Mutating a minibinder against a bacterial nitrate reductase molybdenum cofactor assembly chaperone

Target chaperone: MAAALEDLKRFGPLLRYPAPGSAQAVQRALAVVAPQSLAARELAALSEFLDGKDLYTLEEEYTRTFDINPVVTLDVGFQLFGLAYKRGEFLVKMRQALARCGMEQGTELADYLPTLLELAAALPADEGLALVEECIAPAVKRMAAGLPEKAGGFAHGLKALHAHLAANWGCSDIADPDLRDEAHDITEGYEYSPGDLDDLRLGVNRHV

Starting minibinder: SLFELLRERIEFLIDKFRNSNPDSKVEFSLREEDGKFFVDLKVESKDLEAAEKLLKRIEFLVRYFEEMEEEAQR

This is the structural model for those sequences.
């Protein structure tokens, strides 16, 4: 359990905003996936994508992958609950858990996927496992399903994480959000509905 | 519209920045003229690296949405 959560944590750096050292992060993740697995193939593709690119190019590609369409943003609470009130409650719970573990939130909201991967490894094992099975895995499934067919190379990192979760936690069938979510499919609800962001007032928009 | 979507994405990034930089000041406006987007953004922050990252991400979004707008006009 604890070792599995530590292995899963290695996928976090692959999904953070680009910084020097990304190639080493891919190699660390490759070390914990089965050779010839789907996850290994996605990580190899990510490694090829990163090779030879400067930081400015990587930053632009990250933005193209994760900052344009909210369906593929790495905000776990958004994937689980959309813009509903429950996301606000989730953010509060995640901030409290981060504080209990002495972890910093950084420049992203408390439900940012790389942060929650670290949190899962820092929590007591039963809580970390529950966070993965009930929150992280279902959200990653939705994120991966929302990727454009021609999404940039950072999409390989998300696909690798999804494949690893599916192989090790059987998460691909955990909770279909459309069946248990009060909101519509996030993709359909995003069709230029500014009011949908009002439920995310925890620093999203101070003046509307 | 692409304008409203762009505004929402920028506001989302700004709100994330404010959450982690509560003493910062951010002034933002967006206009559209002749299929081009004009952004006025002023950031006062003790964390210059975070501010530069915010400005860079917004710049990338604007260029992307301008490209989408231009393609829609072809």
């Amino acid at each position: 359990m604890a070792a599995a959560l530590e292995d899963l944590k290695r996928f976090g750096p692959l999904l953070r905003y680009p910084a020097p050292g990304s190639a080493q992060a891919v190699q660390r993740a490759l070390a914990v996936v089965a050779p010839q697995s789907l996850a290994a193939r996605e990580l190899a593709a990510l490694s090829e994508f990163l090779d030879g690119k400067d930081l400015y190019t990587l930053e632009e590609e990250y933005t193209r992958t994760f900052d344009i369409n909210p369906v593929v943003t790495l905000d776990v609470g958004f994937q689980l609950f959309g813009l509903a009130y429950k996301r606000g409650e989730f953010l509060v719970k995640m901030r409290q858990a981060l504080a209990r573990c002495g972890m910093e939130q950084g420049t992203e909201l408390a439900d940012y996927l790389p942060t929650l991967l670290e949190l899962a490894a820092a929590l007591p094992a039963d809580e970390g496992l529950a966070l993965v099975e009930e929150c992280i895995a279902p959200a990653v499934k939705r994120m991966a399903a929302g990727l454009p067919e021609k999404a940039g190379g950072f999409a390989h990192g998300l696909k690798a994480l999804h494949a690893h979760l599916a192989a090790n936690w059987g998460c691909s069938d955990i909770a279909d959000p459309d069946l248990r979510d009060e909101a519509h499919d996030i993709t359909e609800g995003y069709e230029y509905s500014p009011g949908d962001l009002d439920d995310l007032r925890l620093g999203v928009n101070r003046h509307v | 519209s692409l304008f409203e979507l762009l505004r929402e994405r920028i506001e989302f990034l700004i709100d994330k920045f404010r959450n982690s930089n509560p003493d910062s000041k951010v002034e933002f406006s967006l206009r559209e003229e002749d299929g081009k987007f004009f952004v006025d953004l002023k950031v006062e922050s003790k964390d210059l690296e975070a501010a530069e990252k915010l400005l860079k991400r917004i710049e990338f979004l604007v260029r992307y949405f301008e490209e989408m707008e231009e393609e829609a006009q072809r």

All structures and outcomes here were predicted by computer, and none was measured in an experiment.

1. The first candidate carried F60L in binder helix 2, where Phe60 lay against target Tyr56, Glu59, Glu60 and Thr63. The mutation was predicted to be tolerated, and the starting design remained the running best. Leucine kept these neighbors except Glu60, suggesting that an aromatic ring was not essential.

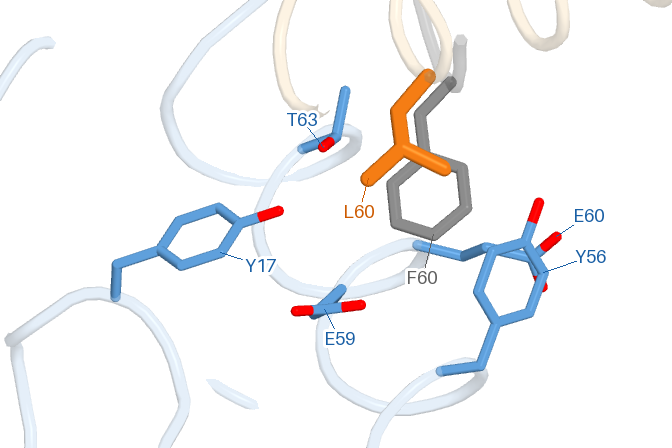
F60L beside target Tyr56, Glu59, Glu60 and Thr63, with the old side chain gray, the new one orange and target residues blue. Each close-up shows one of several predicted models, with close polar atoms joined by dashes; the text follows the consensus of the predictions, so the two can differ.

2. N19L replaced a helix 1 asparagine that touched target Leu109. Predicted affinity increased, and this candidate became the running best. Leu19 met the same residue, probably offering that nonpolar side chain a better partner than a polar amide.

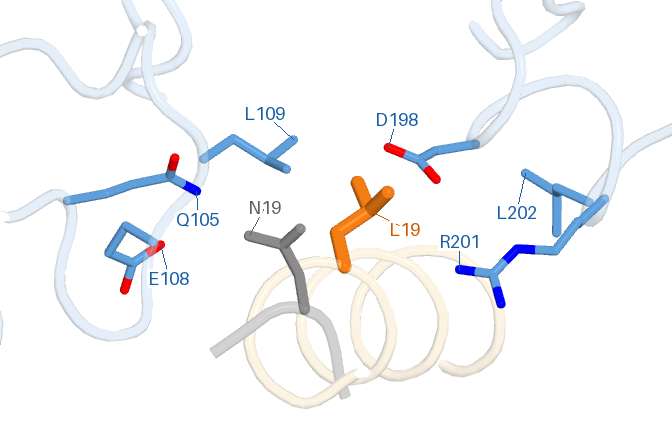
N19L with target Gln105, Glu108 and Leu109.

3. E8D shortened Glu8 in helix 1, which had no persistent target contact in the running best. Predicted affinity hardly moved, and the mutation was set aside. Aspartate preserved the charge and likewise found no lasting partner.

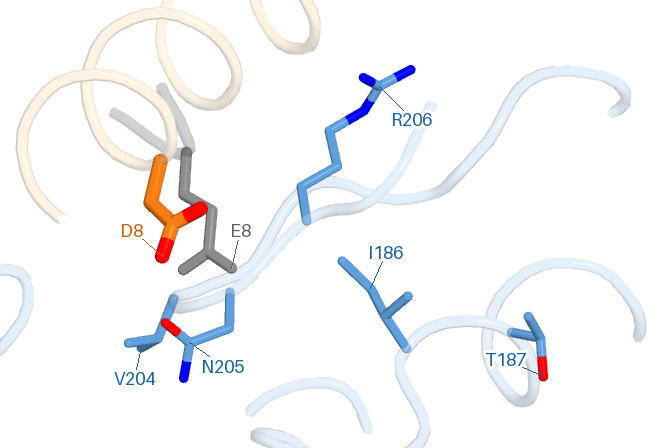
E8D with target Ile186, Thr187 and Arg206.

4. F60K put a positive charge in place of the ring that rested on target Tyr56, Glu59, Glu60 and Thr63. The change was predicted to be neutral and was not kept. Lysine retained those neighbors and formed a salt bridge with target Glu59, but binder Lys56 lost some contact with that glutamate, so the effects may have canceled.

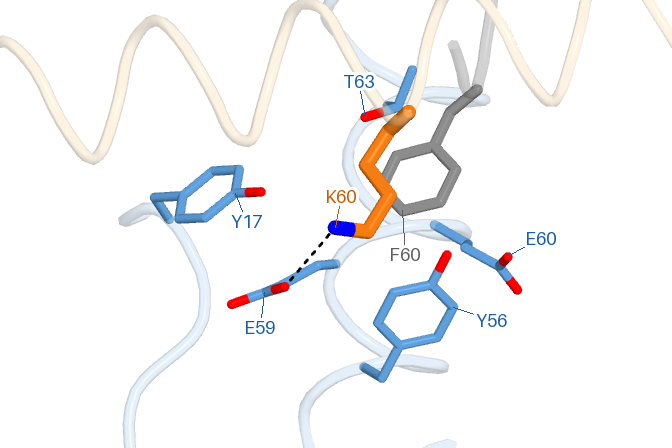
F60K with target Tyr56, Glu59, Glu60 and Thr63.

5. E11K reversed the charge of Glu11 in helix 1, which formed a salt bridge with target Arg206. It was predicted to be tolerated, leaving the running best unchanged. Lys11 had no regular partner, so the lost bridge apparently contributed little.

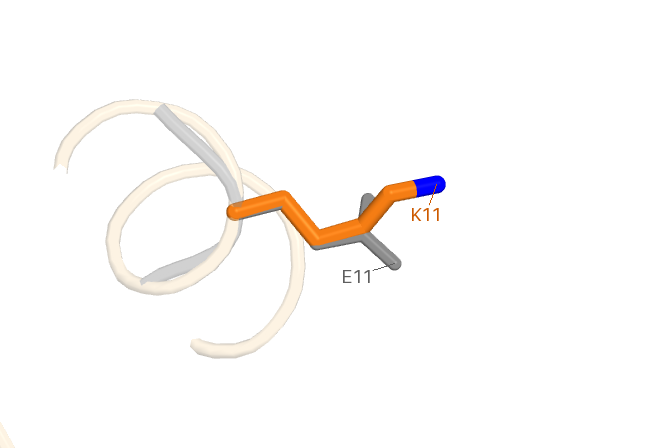
E11K, with the old binder overlaid on the new pose and no target residue near enough to draw.

6. K53I altered a helix 2 lysine that touched target Tyr17, hydrogen-bonded to Thr107 and formed a salt bridge with Glu108. The result was a large predicted gain and a new running best. Ile53 kept only the Tyr17 contact. A compact hydrophobic group against the ring was probably worth more than the polar bonds, which require charged groups to give up water.

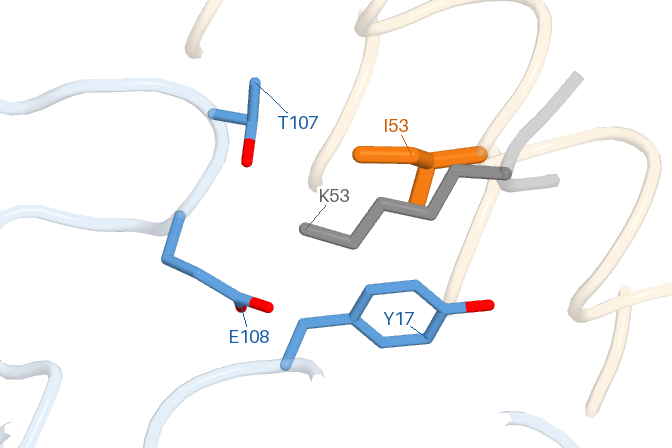
K53I with target Tyr17, Thr107 and Glu108.

7. S20Y+K56I changed both helices. Binder Ser20 had hydrogen-bonded to target Gln105 and the backbone of Thr107 and Glu108, while binder Lys56 had formed a salt bridge with target Glu59. The pair was predicted to be severely damaging and was discarded. No reliable bound arrangement emerged, so new contacts could not be assigned. A rigid ring may have fitted the loop poorly, or the salt bridge may have mattered, but neither mutation was tested alone.

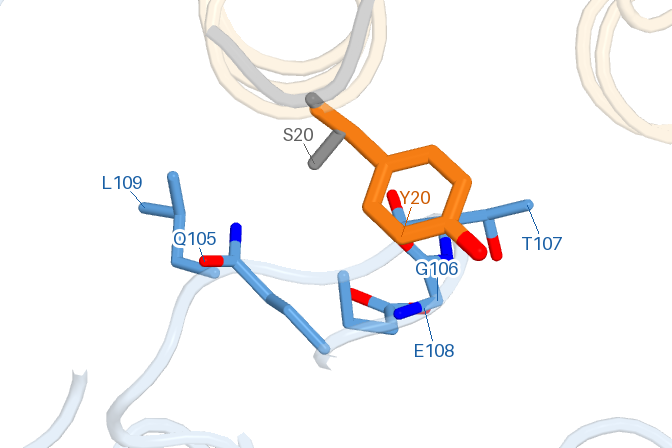
S20Y, with the variant overlaid on the earlier design's pose, beside target Gln105 through Leu109.

8. E11Q removed the charge from binder Glu11, which now only grazed target Arg206. With predicted affinity essentially unchanged, the running best stood. Gln11 made no sustained contact, consistent with a peripheral position.

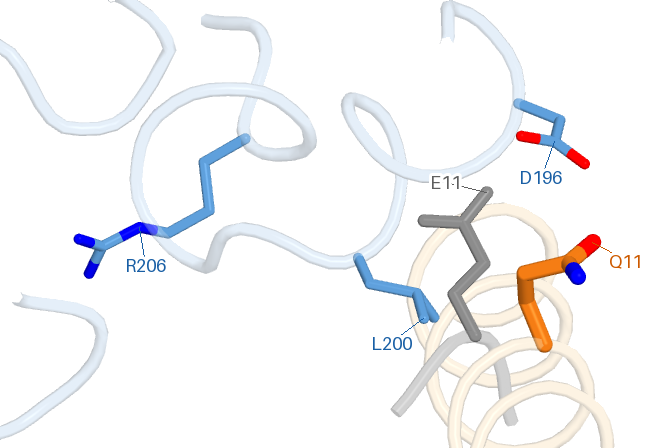
E11Q with target Asp196, Leu200 and Arg206.

9. L55R replaced Leu55, a helix 2 residue without a consistent target contact. The mutation was predicted to destabilize the complex and was dropped. Arg55 did not engage the target either, and the contacts did not explain the loss. The binder shifted, so an indirect effect on the arrangement of its helices was possible.

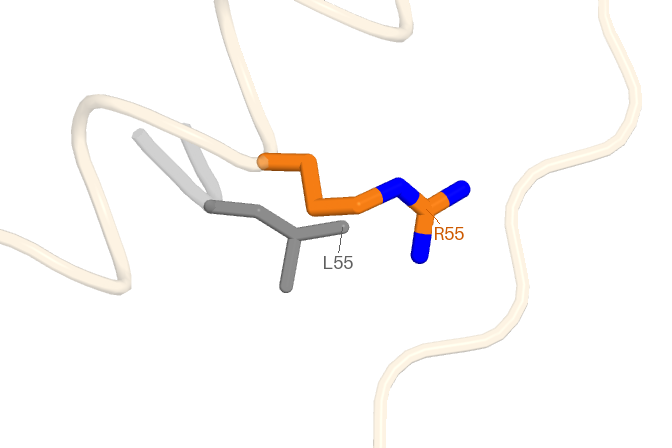
L55R, with no target residue near enough to draw.

10. S20K lengthened the helix 1 serine that hydrogen-bonded to target Gln105 and the backbone of Thr107 and Glu108. This was predicted to be advantageous, and the candidate became the running best. Lys20 lay along Gln105, Thr107, Glu108 and Leu109 and hydrogen-bonded to the Gly106 backbone, so its long, flexible chain probably covered the loop better. As the binder shifted, its Phe12 reached target Phe78, although its Lys16 lost a salt bridge to Glu108.

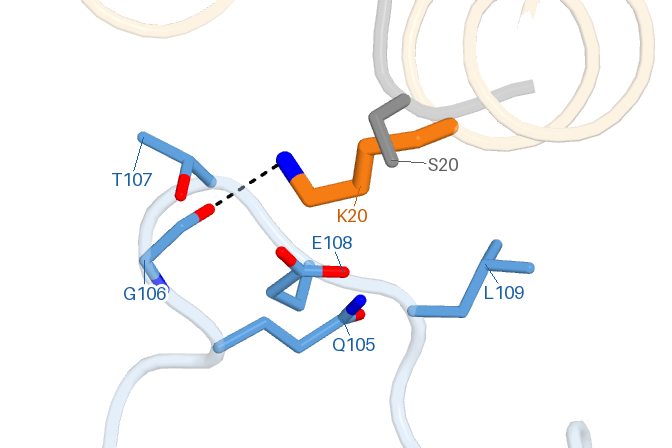
S20K with target Gln105 through Leu109.

11. E11Q was tried on this new background, where binder Glu11 had no stable target contact. Neither gain nor loss was predicted, and it was not retained. Gln11 also stayed clear of the target, and a new contact between binder Phe12 and target Pro70 brought no evident benefit.

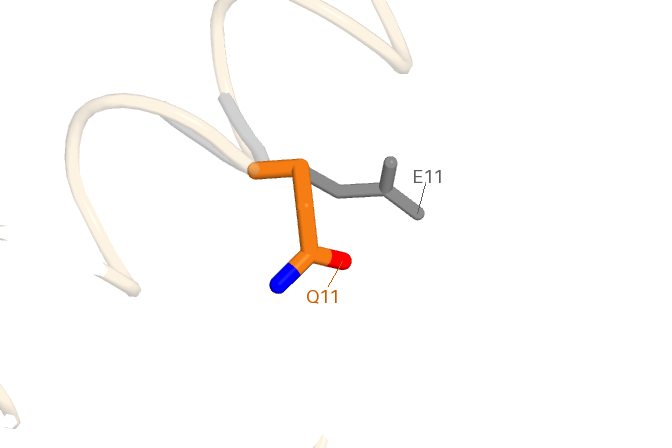
E11Q, with the old binder overlaid on the new pose and no target residue within drawing range.

12. E8W+Y64T replaced Glu8 in helix 1, then touching target Tyr192, and Tyr64 in helix 2, which rested against target Arg64 and Ile68. Predicted affinity decreased sharply, and the running best was unchanged. Trp8 contacted target Pro70 and Tyr190, while Thr64 kept the tyrosine's neighbors and hydrogen-bonded to Arg64. In the shifted complex, binder Lys20 lost contact with target Leu109, and binder Glu49 and Ala50 with Thr107. Added bulk at position 8 or reduced coverage at position 64 could have been responsible, but their effects were not separated.

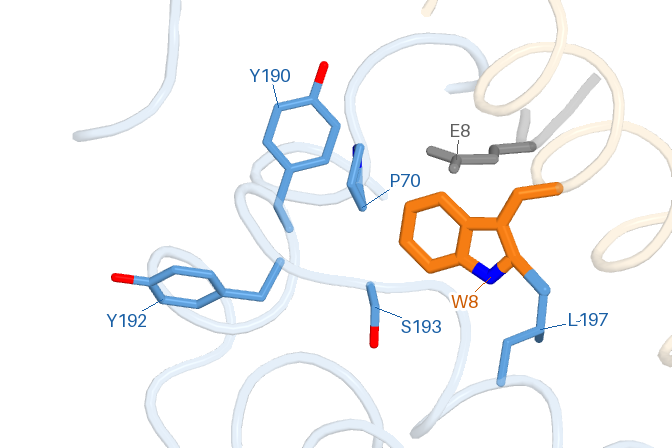
E8W with target Pro70, Tyr190 and Tyr192.

13. L6A+R57K changed Leu6 in helix 1, which had no lasting target contact, and Arg57 in helix 2, which touched target Tyr17 and formed salt bridges with Asp67 and Glu108. The combination was predicted to stabilize the complex and became the running best. Ala6 stayed off the interface, while Lys57 preserved the arginine's interactions and also lay against Thr63 and Asp67. Binder Phe12, Leu13 and Phe65 gained contacts with target Pro70, Asp67 and Ile68, respectively, as binder Leu61 withdrew from Thr63 and Asp67. This repacking may explain the gain, which could not be credited to either mutation alone.

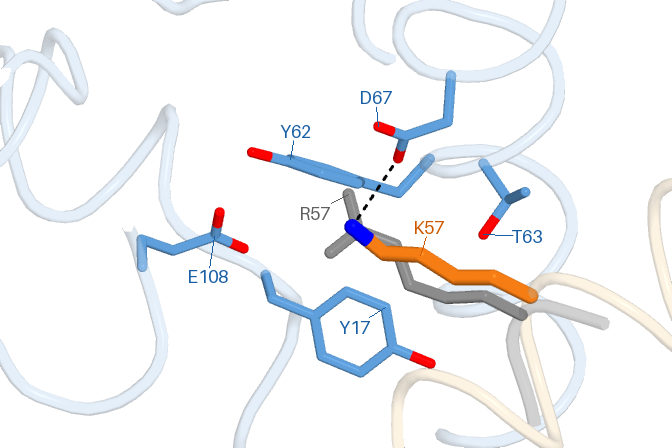
R57K with target Tyr17, Thr63, Asp67 and Glu108.

14. E8D was revisited, with binder Glu8 again lacking a regular target partner. It was predicted to be tolerated but was not carried forward. Asp8 merely brushed target Tyr190, probably too lightly to matter.

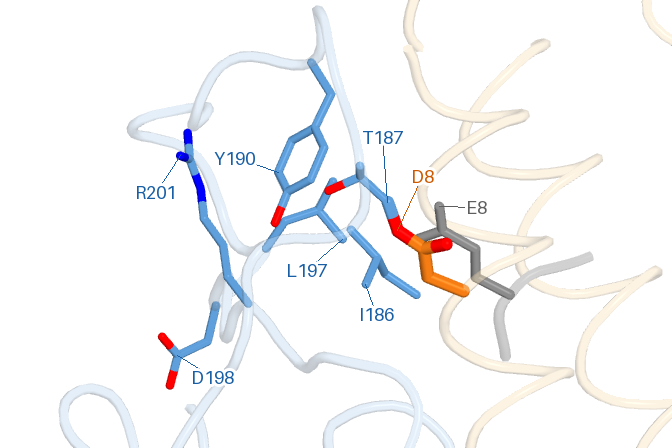
E8D with target Ile186, Tyr190 and Leu197.

15. K20R replaced the helix 1 lysine that stretched along target Gln105, Thr107, Glu108 and Leu109 and bonded to the Gly106 backbone. Predicted affinity held level, so lysine stayed. Arginine preserved these contacts and added a hydrogen bond to the Glu108 backbone, suggesting that either long, basic side chain suited the loop.

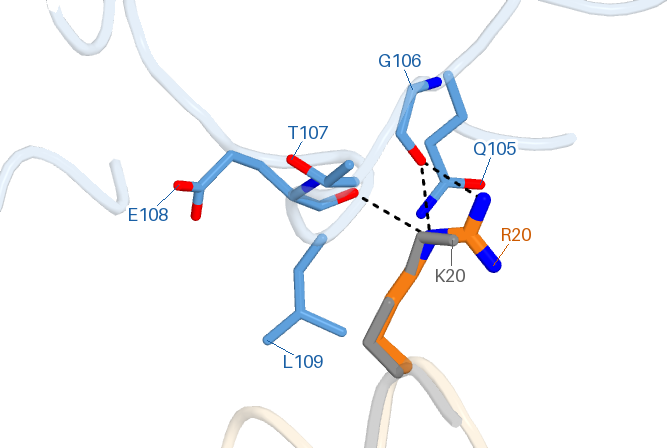
K20R with target Gln105 through Leu109.

16. E59R reversed the charge of binder Glu59 in helix 2, which hydrogen-bonded to target Tyr56. The predicted effect was negligible, and the running best was retained. Arg59 only skimmed Tyr56, and binder Arg63 came near the similarly charged target Arg64. The original hydrogen bond therefore seemed dispensable.

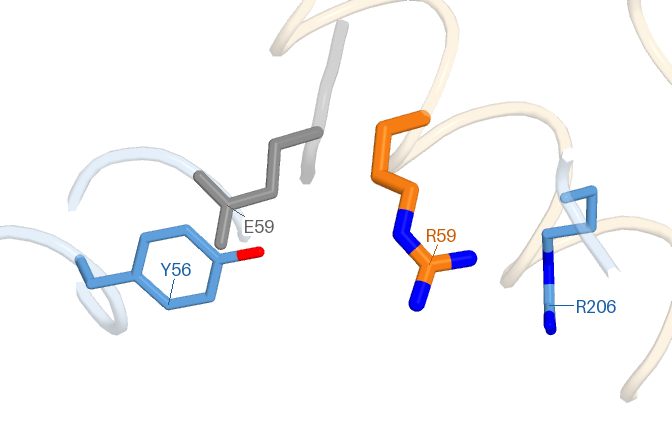
E59R with target Tyr56 and Arg206.

The best design overall was candidate 13, which carried L6A+N19L+S20K+K53I+R57K. Its interface was modelled with confidence, and its predicted affinity was far above that of the starting design.

Final minibinder: SLFELARERIEFLIDKFRLKNPDSKVEFSLREEDGKFFVDLKVESKDLEAAEILLKKIEFLVRYFEEMEEEAQR

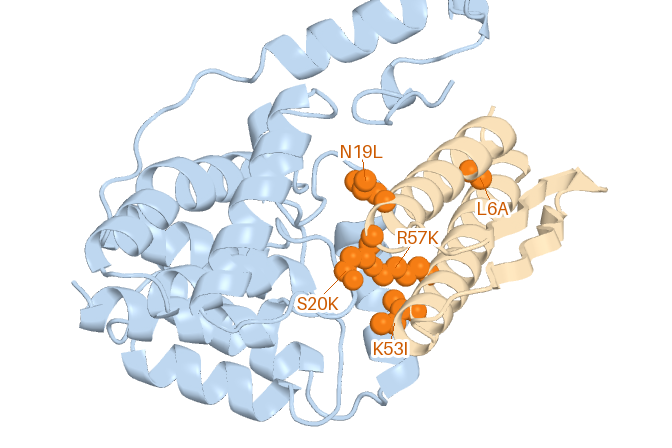
The whole final complex, with the target pale blue, the binder pale orange and side chains that differ from the start shown as orange spheres.

For this target, the predictions favored hydrophobic binder residues opposite nonpolar surfaces: isoleucine at position 53 against target Tyr17, the largest gain, and leucine at 19 against target Leu109. They also favored lysine or arginine at binder position 20, along the target's Gln105 to Leu109 loop. Binder Lys57, adopted together with Ala6, paired with target Asp67 and Glu108.

The rest of the modelled interface included binder Arg9, Phe12, Leu61, Tyr64 and Phe65 around target Ile68, Pro70 and Phe78. Salt bridges joined binder Lys16, Lys56, Arg63 and Glu67 to target Asp75, Glu59, Glu60 and Arg64, respectively. None of these binder residues was varied alone. Binder position 60 accepted phenylalanine, leucine or lysine, and the single mutations at 8, 11 and 59 made little predicted difference.

The predictions argued against L55R and, strongly, against the pairs S20Y+K56I and E8W+Y64T. Extra salt bridges and hydrogen bonds did not reliably raise predicted affinity, and the favored side chains appeared to be those that fitted closely against the target surface.